Notes on a nanobody against a transglycosylase SLT domain-containing protein

The target is a transglycosylase SLT domain-containing protein from the Patescibacteria group, and the binder is a nanobody.

Target sequence: MVARTAPQLTPPAELSVSPEEVPQPVPARQRTPVDTEAIVRAYFADIPVMIDIAYCESRFTHYLPSGSALRGHIVPTDIGVMQINEYYHGDAARRLGLDLHTLEDNLAYARYLYTRQGTQPWYPSEHCWRRTLAAGS
Starting nanobody sequence: QVQLVQSGGGLVQAGGSLRLSCAASVRLIGKFVTGWYRQAPGKQRELVADILPDGSTYYADSGKGRFTISRDNAKNTVYLQMNRLKPEDTAVYYCHAYSLRDPELSAWGQGTQVTVSS

Backbone model:
């Protein structure tokens, strides 16, 4: 066997400590936490106002504990960290090969919108993020 | 790294045509949104047209019906054919290519002046 161990000459390096704790999966229904803020900051390093928009729209939240994407409280078709409305944008997202319900594609679609329209799609939250825009540009 | 080299442009009389070219150092099909922007003096840069990775196109109202964007995938080149040019089309034109999934893969072309005399 397995060896256990073996009394035989277990190599010294393998006997130096008690058995290492193998990292265990967290309990069922949990996944390795996604660091949404870090991902947003890395993805939008070139467009800092979009980082502020992500904070203002979702507080850097994309996935709920269930694993589903965040939906807007008032407008439930607003999806994920950038609160992109899937009713109005679902077809365009599909043409781009993007799934608004995944974090990476939500950010990618937001970049697409920003490139075309600037910050206009997020105007309703302008009072939250506009100060950064005024200071940076 | 993405590099874009523009060609075309220049001076043309109203009603004339120009074709702008933008050659990329990387393969554009399937990955990049590529488009043309313009900036007139005192104005913000604005989108003119773009072409999506799947080949579908969008045109801003200012050039719709007069401008055509196209992509030659074998040459990694995007074109803007501009017909029936007006003095209002006078601007510096820039091509832009960007990857939505790998945002560090993006670039602007160097810009080319288009001047339409009345």
């Amino acid at each position: 066997m397995v060896a256990r161990t073996a009394p035989q000459l277990t190599p010294p390096a393998e006997l130096s400590v008690s058995p290492e704790e193998v990292p265990q999966p967290v309990p069922a229904r949990q996944r390795t936490p996604v660091d949404t803020e870090a991902i947003v900051r890395a993805y939008f390093a070139d467009i800092p106002v979009m980082i502020d928009i992500a904070y203002c729209e979702s507080r850097f939240t994309h996935y709920l504990p269930s694993g589903s994407a965040l939906r807007g409280h008032i407008v439930p078709t607003d999806i994920g960290v950038m609160q992109i409305n899937e009713y109005y944008h679902g077809d365009a997202a599909r043409r781009l090969g993007l799934d608004l319900h995944t974090l990476e594609d939500n950010l990618a679609y937001a970049r697409y919108l920003y490139t075309r329209q600037g910050t206009q799609p997020w105007y309703p939250s302008e009072h939250c993020w506009r100060r950064t825009l005024a200071a940076g540009s | 790294q993405v590099q874009l080299v523009q060609s075309g442009g220049g001076l043309v009389q109203a009603g004339g045509s120009l074709r702008l070219s933008c050659a990329a150092s990387v393969r554009l099909i399937g990955k990049f949104v590529t488009g043309w922007y313009r900036q007139a003096p005192g104005k913000q840069r604005e989108l003119v047209a773009d072409i999506l990775p799947d080949g579908s196109t969008y045109y801003a109202d200012s050039g719709k019906g007069r401008f055509t964007i196209s992509r030659d995938n074998a040459k990694n080149t995007v074109y803007l054919q501009m017909n029936r040019l007006k003095p209002e089309d006078t601007a510096v034109y820039y091509c832009h290519a960007y990857s939505l999934r790998d945002p560090e893969l993006s670039a602007w072309g160097q810009g080319t002046q288009v001047t339409v005399s009345s």

All structures and all effects on binding described here were computed, and none was measured in the laboratory.

The first round tested Leu100Met in CDR3, the longest of the nanobody's binding loops. The change was predicted to be deleterious, so the starting design remained the incumbent. In that design, Leu100 lay against the target's Leu96, Ala108, Arg111 and Tyr112, while its backbone made a hydrogen bond to the target's Tyr43. With methionine, the model did not settle on a reliable placement, so no new contacts can be described. Both side chains are nonpolar and similar in size, so the loss may reflect shape: leucine is branched and compact, methionine long and flexible.

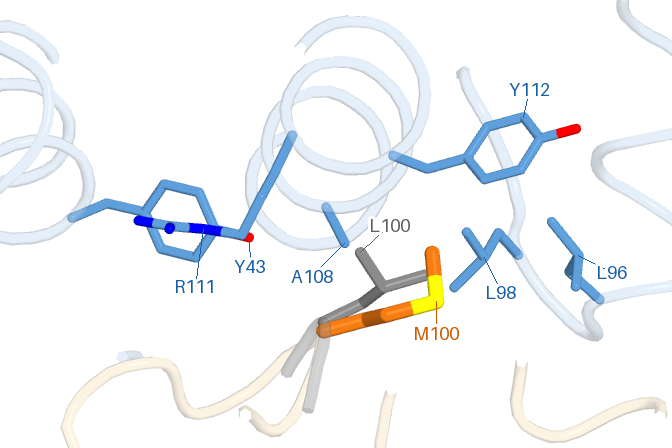
Leu100Met in close-up, with the old side chain in gray, the new one in orange and target residues including Leu96, Arg111 and Tyr112 in blue. Dashes in these pictures mark polar contacts in a single prediction; the discussion ignores those that don't recur across predictions.

The second round returned to the same position with Leu100Glu. This was predicted to destabilize the complex strongly, and the incumbent stayed in place. The leucine being replaced had the same nonpolar neighbors as before, chiefly the target's Leu96, Ala108 and Tyr112, with Arg111 beside them. Once again the variant gave no dependable pose. A likely reason is that a charged carboxylate is costly to bury among nonpolar side chains, and the nearby arginine evidently did not make up for it in the prediction.

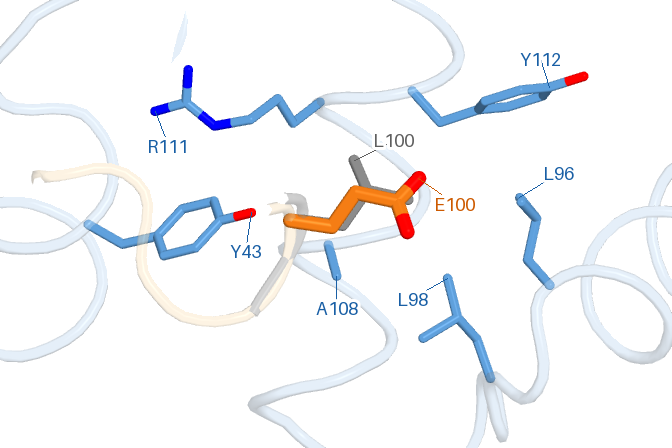
Leu100Glu in close-up, with target residues including Leu96, Ala108, Arg111 and Tyr112.

The third round moved one residue back in CDR3, to Ser99Trp. It was predicted to be deleterious, and the incumbent was kept. Ser99 had no lasting contact with the target, so no known interaction was given up. The tryptophan variant could not be placed with confidence either, which leaves the contacts silent on the cause. One possibility is that so large a side chain, next to the important Leu100, disturbed the loop.

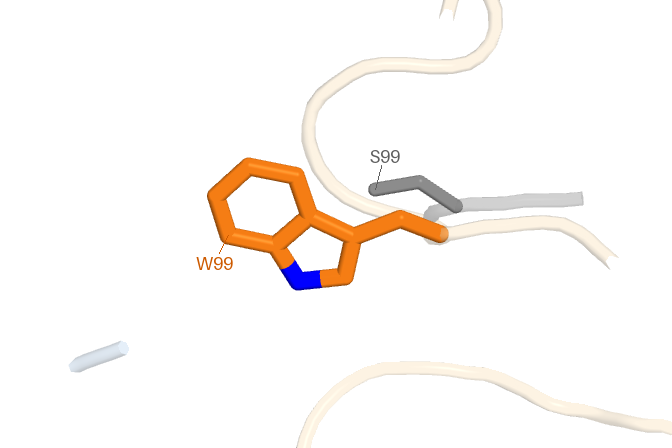
Ser99Trp in close-up, with no target residue near enough to be drawn.

The fourth round tested Pro53Val in CDR2. This change was predicted to destabilize the complex, and the starting design was still the one to beat. Pro53 made only marginal contact with the target's Leu96, and the position of the valine variant was too uncertain to interpret. Since so little direct contact was at stake, the effect may have come through the loop itself: proline restricts the backbone, and valine does not do so in the same way.

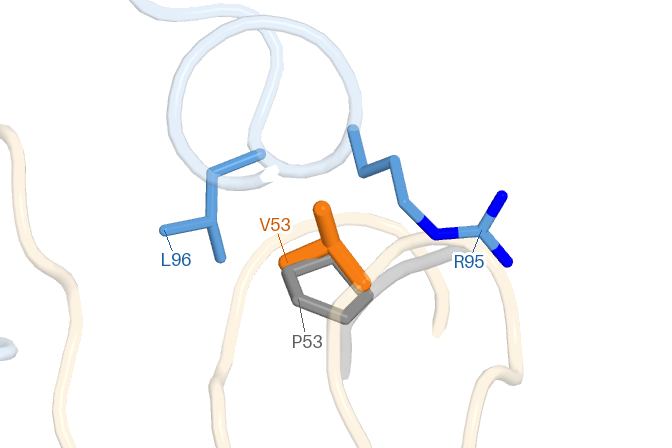
Pro53Val in close-up, with the target's Arg95 and Leu96.

The fifth round tested Asp54Asn, also in CDR2. It was predicted to be beneficial, and the variant became the new incumbent. Asp54 had only grazed the target's Arg95. Asn54 made a hydrogen bond from its side chain to the backbone of that same arginine. Asparagine is close to aspartate in size but carries an uncharged amide, which probably suited this backbone contact better than a carboxylate did.

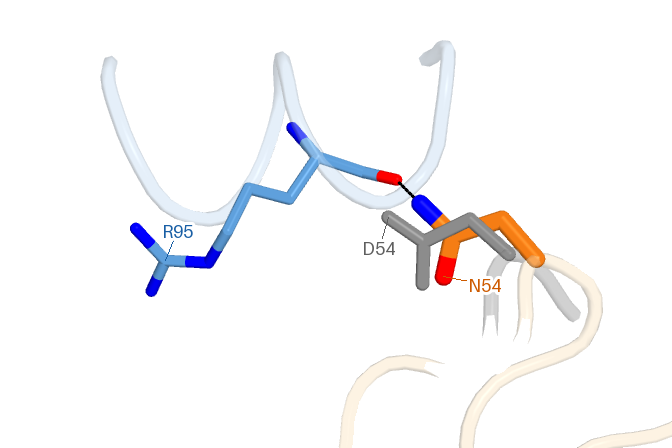
Asp54Asn in close-up, with the target's Arg95.

The sixth round tested Ser106Asp, near the end of CDR3. The change was predicted to stabilize the complex and was carried forward alongside Asp54Asn. Neither the old serine nor the new aspartate showed a steady contact with the target in this comparison, so the contacts do not explain the gain. The target does present several arginines on this face, and an added negative charge may have been favorable at a distance.

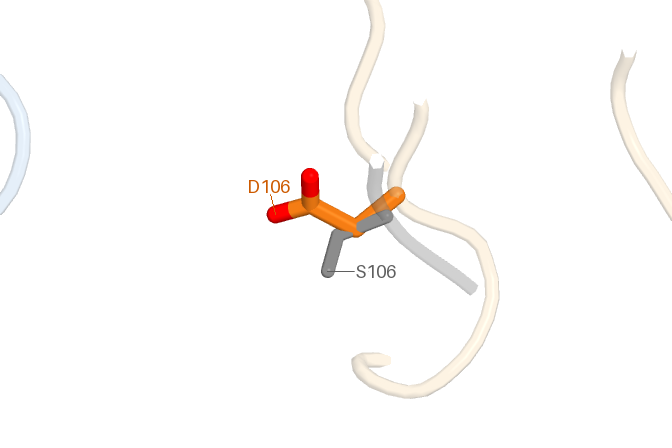
Ser106Asp in close-up, with no target residue near enough to be drawn.

The seventh round turned to CDR1 with Ile29Leu. It was predicted to be neutral, and the incumbent was retained. Neither side chain had a steady contact with the target. Elsewhere, the nanobody's framework residue Tyr37 gained a hydrogen bond to the backbone of the target's Thr115, but this brought no clear predicted benefit. Isoleucine and leucine are nonpolar and equal in size, so a small effect away from the contact surface is unsurprising.

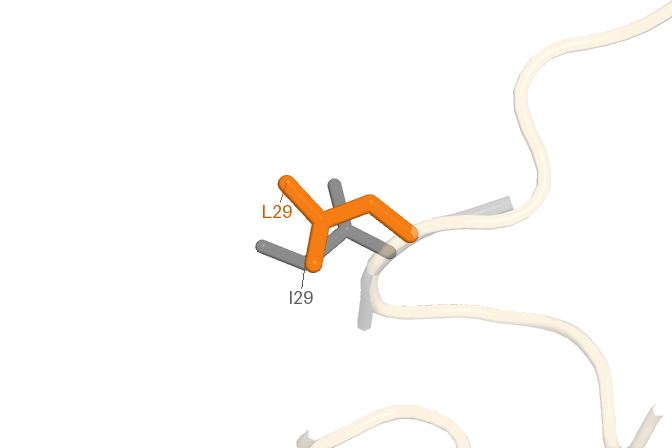
Ile29Leu in close-up, with no target residue near enough to be drawn.

The eighth round revisited CDR2 with Asn54Leu. The change was predicted to be deleterious, and Asn54 stayed in the incumbent. Its hydrogen bond to the backbone of the target's Arg95 disappeared, and Leu54 rested against Arg95 and Gly97 instead. There were gains nearby, with the nanobody's Pro53 touching Leu96 and its Arg101 touching Leu98, but Tyr98 lost its contact with Thr115. The balance suggests that a polar partner for the backbone was worth more here than extra nonpolar contact.

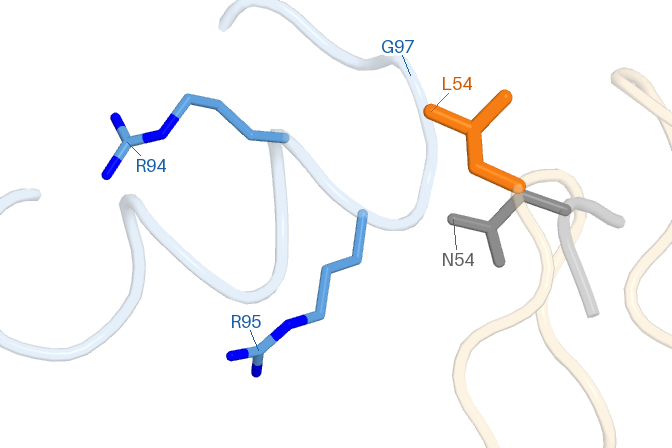
Asn54Leu in close-up, with the target's Arg94, Arg95 and Gly97.

The ninth round tested Tyr58Asn, at the far end of CDR2. It was predicted to be beneficial, and the variant became the incumbent. Tyr58 had lain against the target's Arg116. The smaller Asn58 gave up that contact and made a hydrogen bond to the target's Tyr112, while Tyr37 of the nanobody gained one to the backbone of Thr115. A plausible reading is that a compact polar side chain suited this spot better than a bulky aromatic one.

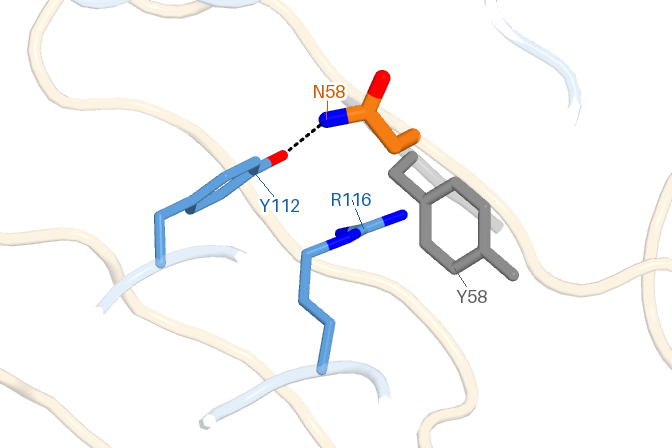
Tyr58Asn in close-up, with the target's Tyr112 and Arg116.

The tenth round repeated Ile29Leu, this time on the improved background. The change was again predicted to be neutral, so the incumbent did not move. Neither residue had a steady contact with the target, and no other contacts shifted. Agreement across two backgrounds supports the view that this CDR1 position tolerates either side chain.

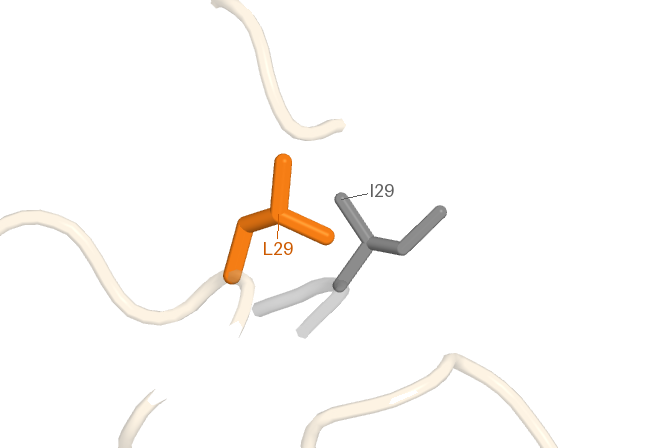
Ile29Leu in close-up on the later background, with no target residue near enough to be drawn.

The eleventh round combined three changes: Val33Ile in CDR1, Leu52Ile in CDR2 and Tyr98Met in CDR3. Together they were predicted to destabilize the complex strongly, and the incumbent was kept. Ile33 held its predecessor's contact with the target's Tyr112 and added Leu96. Ile52 kept Arg95 and Leu96 but lost Tyr112, while Met98 kept Thr115 and added Arg111 and Tyr112. Despite that added contact, three hydrogen bonds vanished: from Asn54 to the backbone of Arg95, from Asn58 to Tyr112, and from the backbone of Leu100 to Tyr43. Their loss probably outweighed the new nonpolar contacts, though the trio does not show which change was responsible.

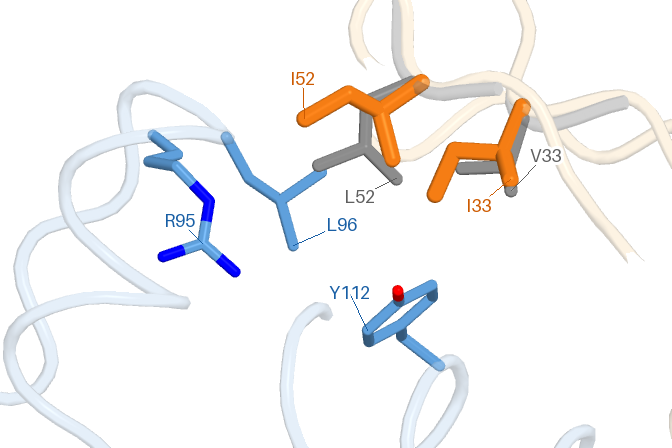
Leu52Ile and Val33Ile in close-up, with the target's Arg95, Leu96 and Tyr112.

The twelfth round also made three changes at once: Asp50Tyr and Asn54Gly in CDR2, and Tyr98Arg in CDR3. The combination was predicted to be highly deleterious, and the incumbent survived. Before the changes, Asp50 formed a salt bridge with the target's Arg116, Asn54 bonded to the backbone of Arg95, and Tyr98 lay against Thr115. The triple variant had no trustworthy pose, so its own contacts are unknown. Tyrosine cannot supply aspartate's negative charge and glycine has no side chain to replace the amide, so both partnerships were probably lost, but the blame cannot be divided among the three.

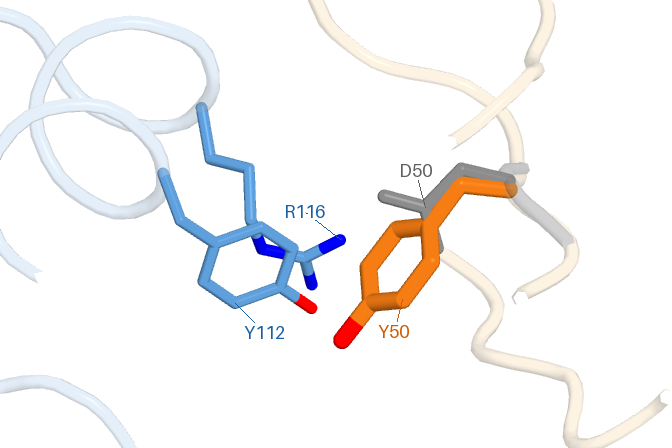
Asp50Tyr in close-up, the variant laid onto the earlier design's pose, with the target's Tyr112 and Arg116.

The thirteenth round placed three changes in CDR3: Tyr98Val, Ser99Asn and Glu104Thr. As a set they were predicted to stabilize the complex, and all three entered the incumbent. Val98 gave up the contact with the target's Thr115 and only skimmed Arg111. Asn99 lost serine's slight contact with Arg111, and position 104 had no steady contact before or after. The gains lay elsewhere: Tyr37 settled against Thr115, Asp50 added a hydrogen bond to Tyr112, and Ser56 made one to Arg95. Against these, Tyr37 lost its hydrogen bond to the Thr115 backbone and Leu47 its contact with Arg116. Relieving bulk at position 98 may have let the rest of the interface settle, but the three changes were never separated.

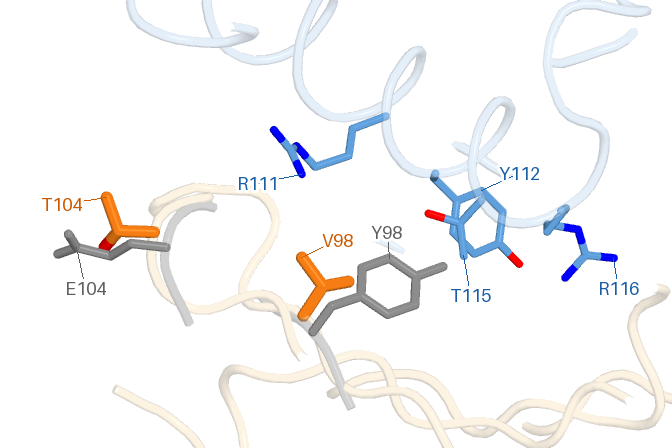
Tyr98Val and Glu104Thr in close-up, with the target's Arg111, Tyr112, Thr115 and Arg116.

The fourteenth round tested Leu52Gln in CDR2. It was predicted to be deleterious, and Leu52 stayed in the incumbent. The leucine had been in contact with the target's Arg95, Leu96 and Tyr112, whereas Gln52 kept only Leu96. Hydrogen bonds to Arg95 from Ser56, Asn58 and the backbone of Thr57 were lost as well. A polar amide is probably a poor substitute for a nonpolar side chain in this setting.

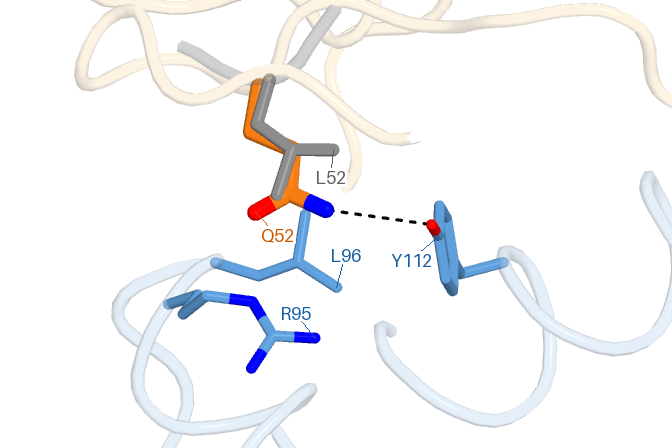
Leu52Gln in close-up, with the target's Arg95, Leu96 and Tyr112.

The fifteenth round tested Ser56Phe, also in CDR2. The change was predicted to be neutral, leaving the incumbent as it was. Ser56 had a hydrogen bond to the target's Arg95, and Phe56 lay against the same arginine instead. The bonds to Arg95 from Asn58 and the Thr57 backbone were lost. An aromatic ring can pack well on an arginine side chain, which may have offset the missing hydrogen bonds.

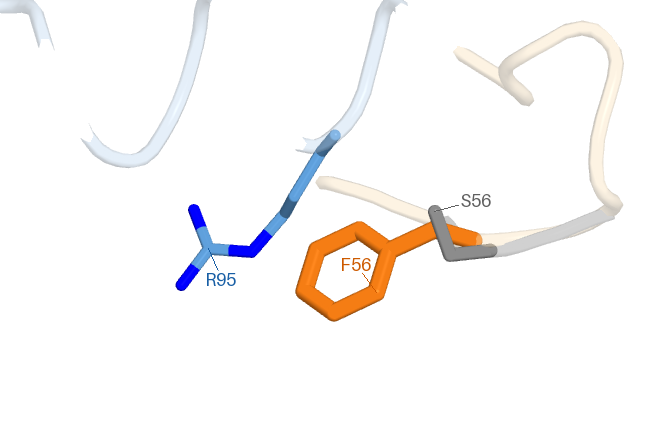
Ser56Phe in close-up, with the target's Arg95.

The sixteenth round tested Asp50Asn in CDR2. It was predicted to destabilize the complex strongly, and the incumbent held. Asp50 had both a salt bridge with the target's Arg116 and a hydrogen bond to Tyr112. The asparagine variant yielded no reliable pose. Because the two side chains are nearly the same size, the missing negative charge is the likeliest cause.

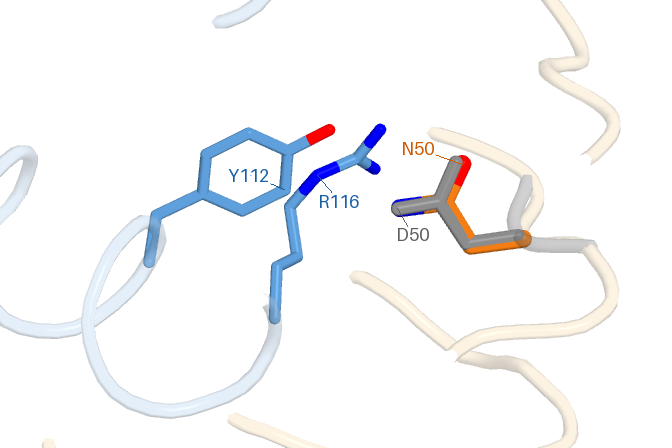
Asp50Asn in close-up, the variant laid onto the earlier design's pose, with the target's Tyr112 and Arg116.

The best design overall was therefore the one from the thirteenth round. It carries Asp54Asn, Tyr58Asn, Tyr98Val, Ser99Asn, Glu104Thr and Ser106Asp, and it was predicted to bind far better than the starting nanobody.

Final nanobody sequence: QVQLVQSGGGLVQAGGSLRLSCAASVRLIGKFVTGWYRQAPGKQRELVADILPNGSTNYADSGKGRFTISRDNAKNTVYLQMNRLKPEDTAVYYCHAVNLRDPTLDAWGQGTQVTVSS

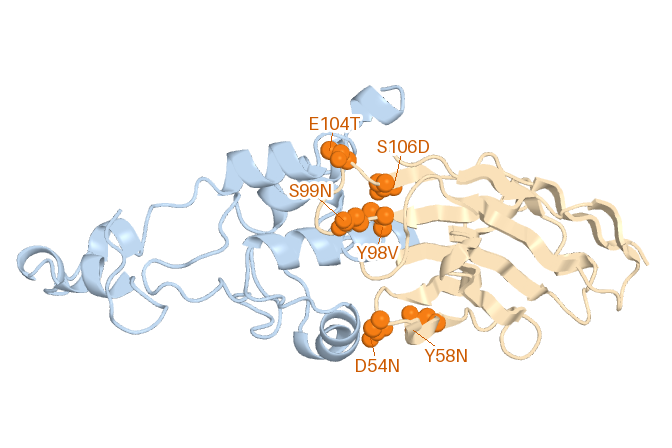
The whole final complex, with the target in pale blue, the nanobody in pale orange and the side chains that differ from the start as orange spheres.

Taken together, the predictions favor a binder that offers this target a nonpolar center with well-placed polar and charged groups around it. Position 100 carries the center and favors leucine, since both methionine and glutamate were predicted to be worse. Position 52 also favors leucine: glutamine was worse on its own, while isoleucine was tested only within a failing trio. Position 50 favors aspartate, whose negative charge faces the target's Arg116, and even the closely matched asparagine was predicted to be very costly.

Around Arg95 and Tyr112, small polar side chains did well. Asparagine at 54 outperformed both aspartate and leucine, and asparagine at 58 outperformed tyrosine. Position 56 accepted serine or phenylalanine. Aspartate at 106 was favored over serine, and in the final model it forms a salt bridge with the target's Arg111, although it also sits near the like-charged Asp46. Arg101, never varied, pairs with the target's Asp105 and is a sensible residue to keep.

Some lessons remain tentative. Valine at 98 came through only in company with Asn99 and Thr104, so its own value is unknown, as is theirs. The predictions advise against a charged residue at 100, loss of the negative charge at 50, tryptophan at 99 and valine in place of Pro53. Position 29 can be either isoleucine or leucine, so effort is better spent elsewhere.